Side-chain replacements in a minibinder against a NusG-like protein

The target was a NusG-like N-terminal domain-containing protein from Maritimibacter.

Target sequence: MKTAINYLGYAKTGHEFEVCEELEGQGIEAWAGRVIRWKRSGKKRHPDPHEEPVLPNYVFMALDDRTFHSALRVRFLANTLVMLGPADRRDLAKFQAIVEAEFEKQDRIRRNAEMPKAEFDPGQEIEIIGGPFADKIGTFRRIVERSNQLFPKLEADVGGLRLQLDPLDVRGAG

Starting binder sequence: QDKEDEKVAKSLLKKLAKKVEKSFSFSDFLKFLIDFFLILKNLDDELQQEFYEEFRELVKKFRRR

In silico complex, binder last:
Amino acid sequence: MKTAINYLGYAKTGHEFEVCEELEGQGIEAWAGRVIRWKRSGKKRHPDPHEEPVLPNYVFMALDDRTFHSALRVRFLANTLVMLGPADRRDLAKFQAIVEAEFEKQDRIRRNAEMPKAEFDPGQEIEIIGGPFADKIGTFRRIVERSNQLFPKLEADVGGLRLQLDPLDVRGAG
Amino acid sequence: QDKEDEKVAKSLLKKLAKKVEKSFSFSDFLKFLIDFFLILKNLDDELQQEFYEEFRELVKKFRRR
Repeated sequence: MKTAINYLGYAKTGHEFEVCEELEGQGIEAWAGRVIRWKRSGKKRHPDPHEEPVLPNYVFMALDDRTFHSALRVRFLANTLVMLGPADRRDLAKFQAIVEAEFEKQDRIRRNAEMPKAEFDPGQEIEIIGGPFADKIGTFRRIVERSNQLFPKLEADVGGLRLQLDPLDVRGAG
Repeated sequence: QDKEDEKVAKSLLKKLAKKVEKSFSFSDFLKFLIDFFLILKNLDDELQQEFYEEFRELVKKFRRR
């Protein structure tokens, strides 16, 4: 039988994800919300992504009478665990969904930002491999860089439309 | 609508700041988190970062007391 998240615990600062990993290694479902923060380092032109817990020190876990004592042995987890009532469990699930949707959005941005800069020539054919125009062929025009963007876009003509495409969604046509 | 969302986020942070000074249940904190993060995601990236930083400072004070 699978137990839903029903306990709040407190991890030592900086160990929230480590505590979750150890709990998961024992077969205990655990959650510490992840947020990606974009921070400029030194003289870099673009900021770098960093994963952080959305709520420092907070860890949530699914415990039953068989796993409760196992959780208390986890390093960096305080031995005070707080059981969540039904309303709190419902609210926590809503909060988790909000945090995870934002993390997924930021993770895609991170993956685009980590792509090598495109080396297509103007007029070169490109294949669209993701998004709503997947499986179509486009004609590359130029790289579009704006100061308020975390990664450059590719401008291409696709079926008479001028589109801006994410690096993840294109490759050279062979 | 961006100005309205910014005003709501600022108001929520003011309410959190007042509650940090007093008793504040985890249930109330969860309701605040839902409301705040739903508004936060609608803001421009710069405003999101600014309000998120202010939120983190308040949460540190809450955990201390």

All structures and binding outcomes described here were computed, not measured.

The first variant changed binder Phe37 to Leu and Asp45 to Tyr. Phe37, in helix 2, had rested against target Val54 and Phe95, while Asp45, in helix 3, had no stable partner. The predicted effect on binding was unfavorable, and the starting design remained the running best. Tyr45 hydrogen-bonded to target Arg40 and met Pro47 and Leu150, but Leu37 lost target Val54, and binder Lys31 lost its salt bridge. Poorer packing by the smaller leucine may have outweighed the new contacts.

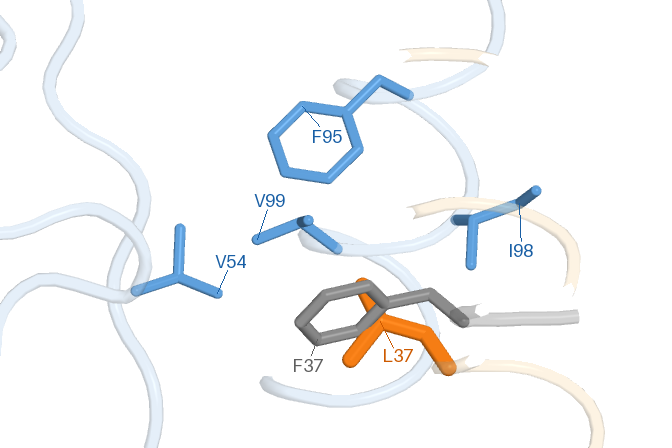
Phe37 to Leu, with the old side chain in gray, the new one in orange, and target Val54, Phe95, Ile98 and Val99 in blue. Each close-up shows one of several predicted models, with close polar atoms joined by dashes; the description keeps to bonds found in a majority of the models.

In helix 3, Glu53 to Asp was paired with Arg63 to His. Glu53 had formed a salt bridge with target Arg37, and Arg63 had hydrogen-bonded to target Asn57 and lain against Tyr58. This variant was expected to bind about as well as the running best and was not adopted. Asp53 had no stable contact and His63 only grazed target Asn57, suggesting that the original interactions contributed little.

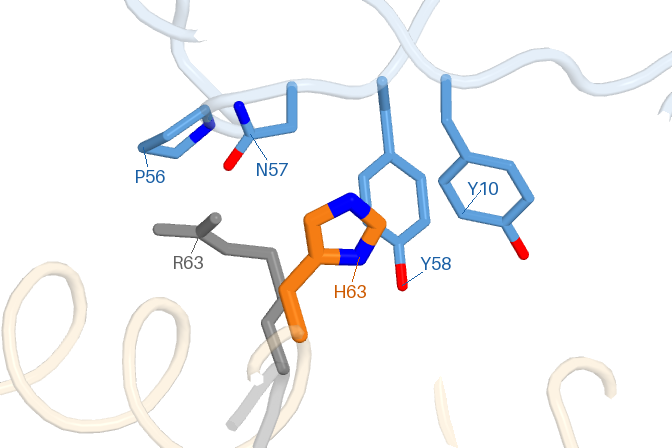
Arg63 to His beside target Tyr10, Pro56, Asn57 and Tyr58.

Phe26 to Trp and Lys31 to Asn altered helix 2. Phe26 had sat among target Leu8, Tyr58, Phe60 and Leu84, and Lys31 had paired with target Asp91. The computed verdict was strongly unfavorable. Trp26 retained only target Leu8 and Tyr58, and Asn31 scarcely reached target Asp91. The bulk of the indole, the missing salt bridge or both could have been responsible.

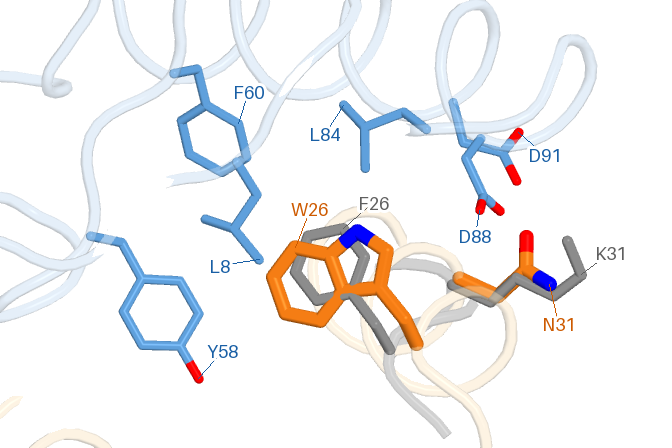
Phe26 to Trp and Lys31 to Asn with target Leu8, Tyr58, Phe60, Leu84 and Asp91.

Another variant combined Leu30 to Ala, Leu33 to Glu, Ile34 to Val and Phe55 to Asp. On the target, Asp88, Asp91 and Leu92 had met binder Leu30, Leu55 and Phe95 had met binder Leu33, and Asp91, Lys94 and Phe95 had met binder Ile34. Binder Phe55 had also covered target Leu55. Predicted binding deteriorated sharply, and the binder could not be placed reliably. Shrinking some nonpolar side chains and making others acidic probably disrupted the hydrophobic face.

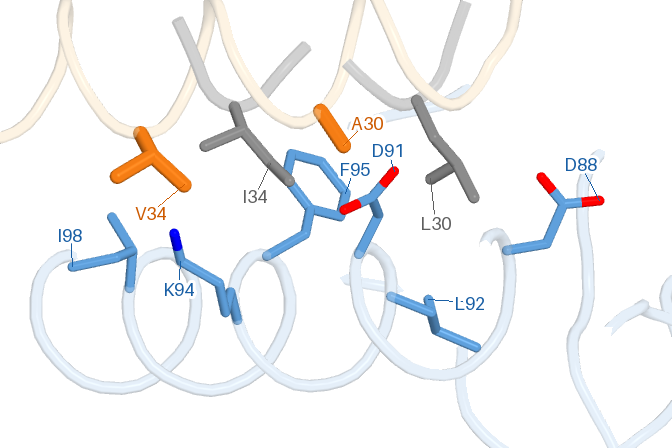
Ile34 to Val and Leu30 to Ala with target Asp88, Asp91, Leu92, Lys94 and Phe95.

Phe26 to Met came with Leu33 to Ser. Phe26 had occupied the patch around target Leu8, and Leu33 had spanned target Leu55 and Phe95. The modelled effect was highly unfavorable. Met26 kept target Leu8 and Tyr58, Ser33 reached only target Phe95, and the salt bridge of binder Lys31 disappeared. A small hydroxyl side chain likely suited this nonpolar site poorly, although neither replacement was tested alone.

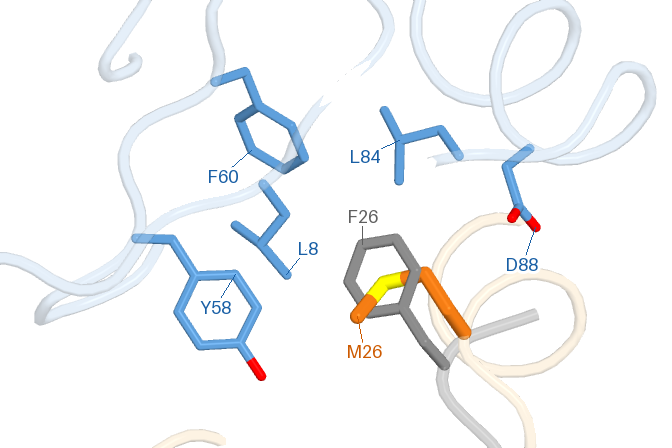
Phe26 to Met among target Leu8, Tyr58, Phe60 and Leu84.

Leu33 to Ile, Ile34 to Thr and Phe37 to Ile changed the binder residues surrounding target Phe95. They were joined by Tyr52 to Phe, where the tyrosine had contacted target Val35 and Arg37 and hydrogen-bonded to the Val54 backbone. The variant was predicted to bind far less tightly than the running best. Ile33 kept its partners, but Thr34 shifted to target Ile98, Ile37 lost target Val54, and Phe52 lacked the hydroxyl for the hydrogen bond. The new beta-branched residues may have fitted both helix and target less well.

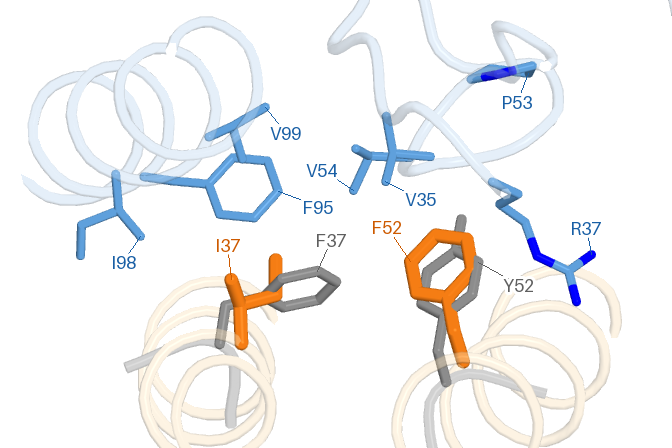
Tyr52 to Phe and Phe37 to Ile with target Val35, Arg37, Val54 and Phe95.

Ser27 to Thr and Leu33 to Phe followed. Ser27 had hydrogen-bonded to target Asp88, and Leu33 had lain against target Leu55 and Phe95. For this pair, the predicted verdict was very unfavorable. No dependable bound arrangement emerged, so contacts could not explain the result, though an aromatic ring may have been too large at position 33.

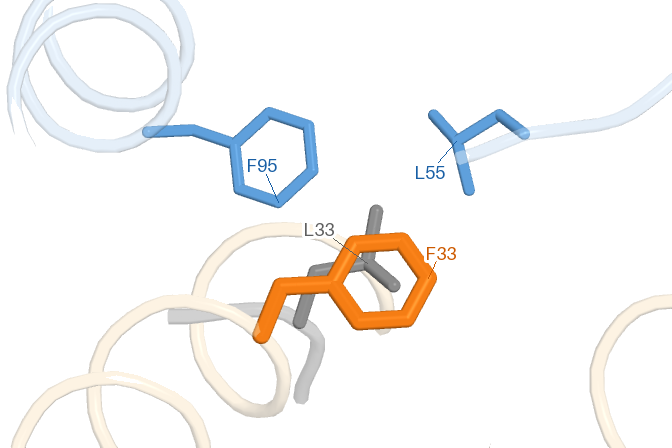
Leu33 to Phe beside target Leu55 and Phe95.

Phe37 to Gln and Glu53 to Gly replaced the ring against target Val54 and Phe95 and the acid paired with target Arg37. Modelled binding deteriorated greatly, leaving the binder's position uncertain. Glutamine plausibly brought unwelcome polarity to a hydrophobic patch, and glycine may have loosened helix 3.

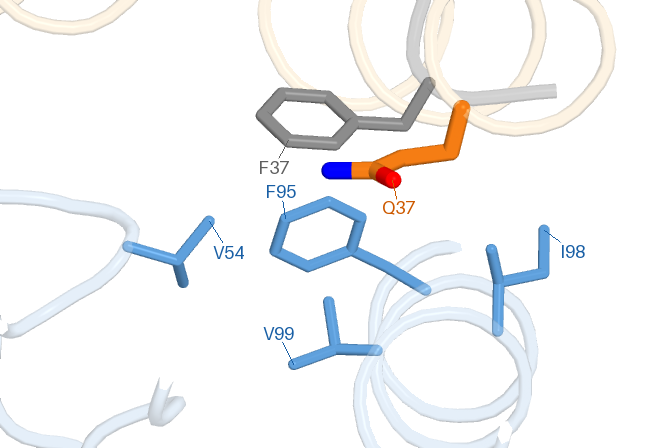
Phe37 to Gln near target Val54, Phe95, Ile98 and Val99.

The next variant carried Ser27 to Ala, Leu30 to Met, Leu38 to Ile and Glu53 to Gln. The first three positions had lined the target helix from Asp88 to Ile98, and Glu53 had paired with target Arg37. The computed effect was markedly unfavorable. Ala27 had no hydroxyl to offer target Asp88, and Met30 exchanged that residue for target Phe95. Ile38 retained target Ile98, while Gln53 hydrogen-bonded to target Arg37. Weaker anchoring near the start of helix 2 was one possible cause.

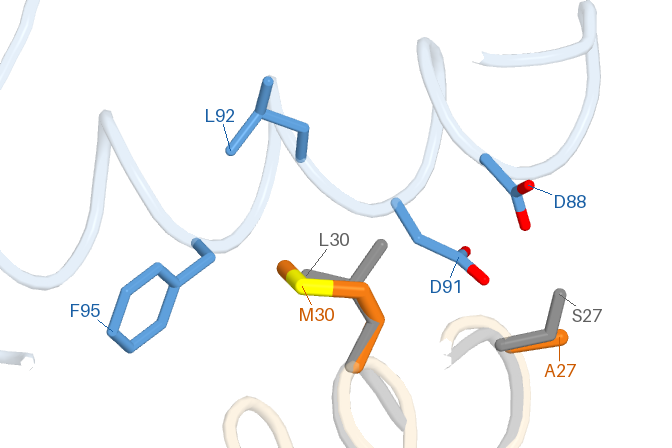
Leu30 to Met and Ser27 to Ala with target Asp88, Asp91, Leu92 and Phe95.

Phe26 to Met, Phe37 to Glu, Leu38 to His and Tyr52 to Phe were made together. The old residues had engaged the target around Leu8, Phe95, Ile98 and Val35, respectively. This variant was expected to bind much less tightly than the running best. It gave no trustworthy complex, perhaps because a carboxylate at position 37 would have been costly to bury against nonpolar residues.

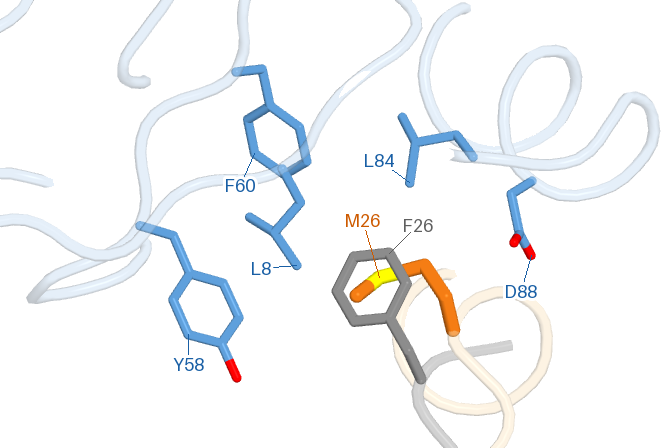
Phe26 to Met with target Leu8, Tyr58, Phe60 and Leu84.

Phe37 to Leu, facing target Val54 and Phe95, was then combined with Arg56 to Lys in helix 3. Arg56 had formed a salt bridge with target Glu52, hydrogen-bonded to the Pro53 backbone and rested on Pro56, close to the like charge of target Arg37. The modelled verdict was strongly unfavorable. Lys56 kept only the salt bridge. Leu37 reached target Ile98 but again lost Val54, and binder Ser27 and Lys31 lost their original polar interactions, suggesting that helix 2 sat differently without the ring.

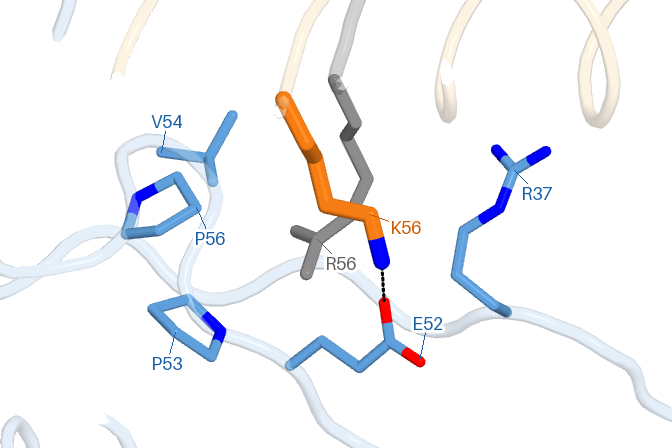
Arg56 to Lys near target Arg37, Glu52, Pro53 and Pro56.

Leu30 to Tyr was tried with Arg56 to Glu. Leu30 had nestled against target Asp88, Asp91 and Leu92, and Arg56 had reached target Glu52, Pro53 and Pro56. Predicted binding deteriorated severely, and the starting design remained the running best. Without a reliable placement of the binder, no new contacts could be assigned. The tyrosine may have crowded the target helix, and the charge reversal would have put an acid opposite target Glu52.

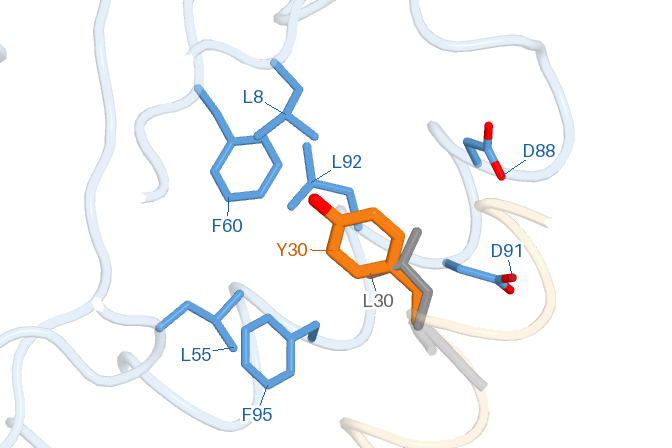
Leu30 to Tyr with target Leu55, Asp88, Asp91, Leu92 and Phe95.

Asp2 to Gln, Phe26 to Val, Asp45 to Tyr and Arg56 to Lys formed another variant. Asp2, in helix 1, and Asp45 had lacked stable partners, Phe26 had filled the patch around target Leu8, and Arg56 had engaged target Glu52, Pro53 and Pro56. The predicted effect was favorable, and all four replacements entered the running best. Tyr45 lay against target Trp38 and hydrogen-bonded to its backbone, Lys56 held target Glu52 and Pro56, and binder Val59 and Lys60 gained target Tyr58 and Pro56, respectively. Val26 touched only target Leu8, and Gln2 remained free. Added contact along helix 3 may have driven the gain, though no replacement was isolated. Because Tyr45 and Lys56 were tolerated here, Leu37 became the likelier cause of their earlier poor results.

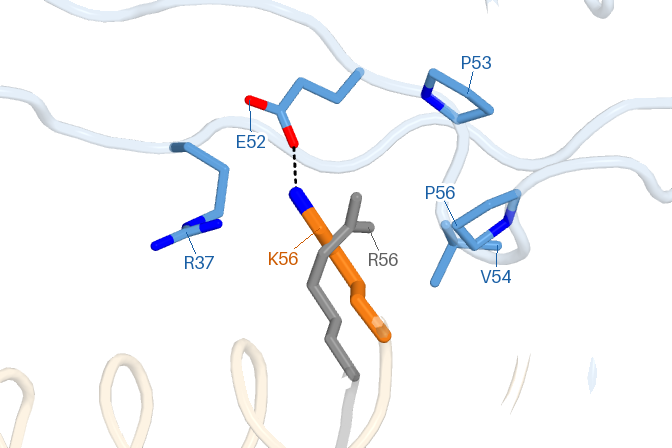
Arg56 to Lys with target Arg37, Glu52, Val54 and Pro56.

Ser27 to Arg, Phe37 to Met, Leu38 to Pro and Tyr45 to Asn were introduced on this background. Ser27 had hydrogen-bonded to target Asp88, Phe37 had covered target Val54 and Phe95, Leu38 had met target Ile98, and Tyr45 had engaged target Trp38. The variant was expected to bind far less tightly than the running best. Arg27 lay against target Ala87 without the hydrogen bond, and Asn45 only brushed target Trp38. Met37 and Pro38 kept the old partners, but proline lacks a backbone amide hydrogen and may have strained helix 2. The lost hydrogen bonds could also have contributed.

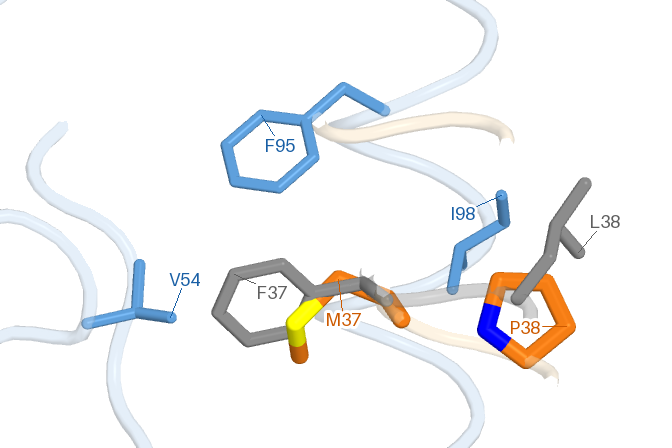
Phe37 to Met and Leu38 to Pro with target Val54, Phe95 and Ile98.

Glu53 to Asp and Phe62 to Tyr both altered helix 3. Glu53 had lain along target Arg37 and formed a salt bridge with it, while Phe62 had only skimmed target Tyr58. The computed verdict was favorable, and both replacements joined the running best. Asp53 kept the salt bridge, which it had not done on the starting background. Tyr62 still hardly reached target Tyr58, though binder Arg63 settled against that ring. A subtle repositioning of helix 3 was possible, but the contacts did not clearly explain the gain.

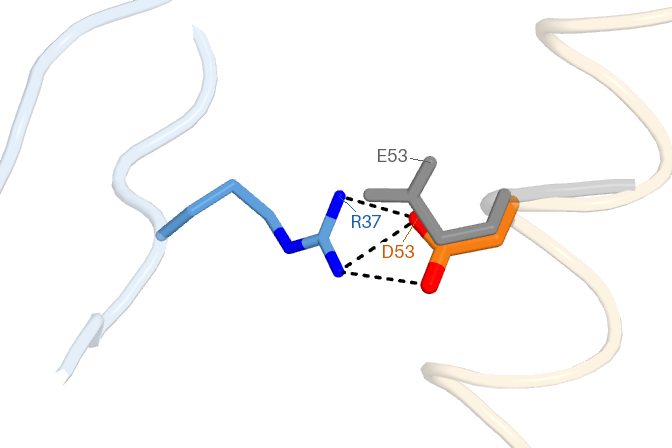
Glu53 to Asp beside target Arg37.

Phe29 to Tyr was combined with Gln48 to Met, Gln49 to Asp and Lys56 to His. Phe29 had rested on target Leu55 and Tyr58, Gln48 had grazed target Glu102, Gln49 had hydrogen-bonded to target Arg37, and Lys56 had paired with target Glu52. Modelled binding deteriorated sharply, and the variant was not adopted. Asp49 formed a salt bridge with target Arg37, and Met48 stayed at the margin. Tyr29 lost target Leu55, while His56 gave up the salt bridge and took over the hydrogen bond to the target Val54 backbone from binder Tyr52. A hydroxyl in the nonpolar patch or the loss of positive charge at position 56 may have been responsible.

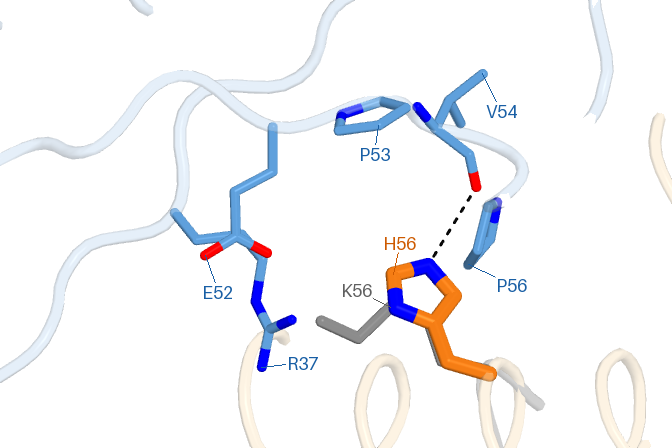
Lys56 to His near target Arg37, Glu52, Val54 and Pro56.

The best design overall carried Asp2 to Gln, Phe26 to Val, Asp45 to Tyr, Glu53 to Asp, Arg56 to Lys and Phe62 to Tyr. It was predicted to bind better than the starting design, and its interface was modelled with confidence.

Final binder sequence: QQKEDEKVAKSLLKKLAKKVEKSFSVSDFLKFLIDFFLILKNLDYELQQEFYDEFKELVKKYRRR

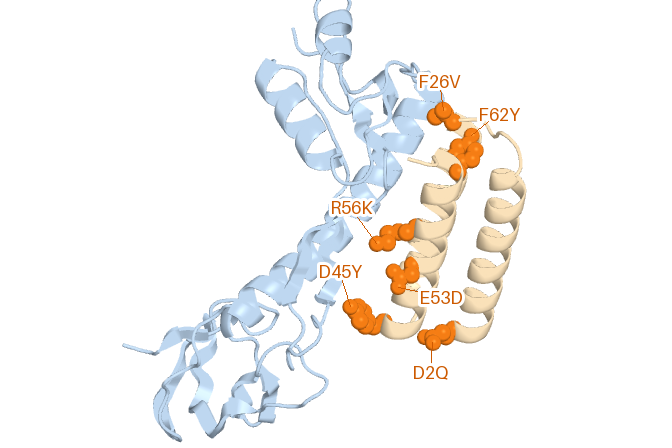
The whole final complex, with the target in pale blue, the binder in pale orange and the side chains that differ from the start as orange spheres.

Taken together, the predictions favored a closely fitted hydrophobic face on binder helix 2. Phe29, Leu30, Leu33, Ile34, Phe37 and Leu38, helped by Phe55 of helix 3, covered target Val54, Leu55, Tyr58, Leu92, Phe95 and Ile98. Every variant that altered one of these binder residues was predicted to bind less well, although each also carried other replacements. Shape appeared to matter along with hydrophobicity, with leucine preferred at positions 30 and 33 and phenylalanine at 37. Position 26 accepted the smaller valine. At the polar edge, the predictions favored keeping binder Ser27 opposite target Asp88 and binder Lys31 opposite target Asp91.

Along helix 3, the favored design offered Tyr52 to the target Val54 backbone, Gln49 and an acid at position 53 to target Arg37, and a positive charge at position 56 to target Glu52. Binder Val59, Lys60 and Arg63 extended the contact over target Pro56 to Tyr58. Tyr45 was carried forward but was not among the stable contacts of the final model, so its role remained uncertain. The predictions argued against polar or acidic side chains on the hydrophobic face, aromatic rings at positions 30 and 33, loss of the positive charge at position 56, and proline or glycine within the contacting helices.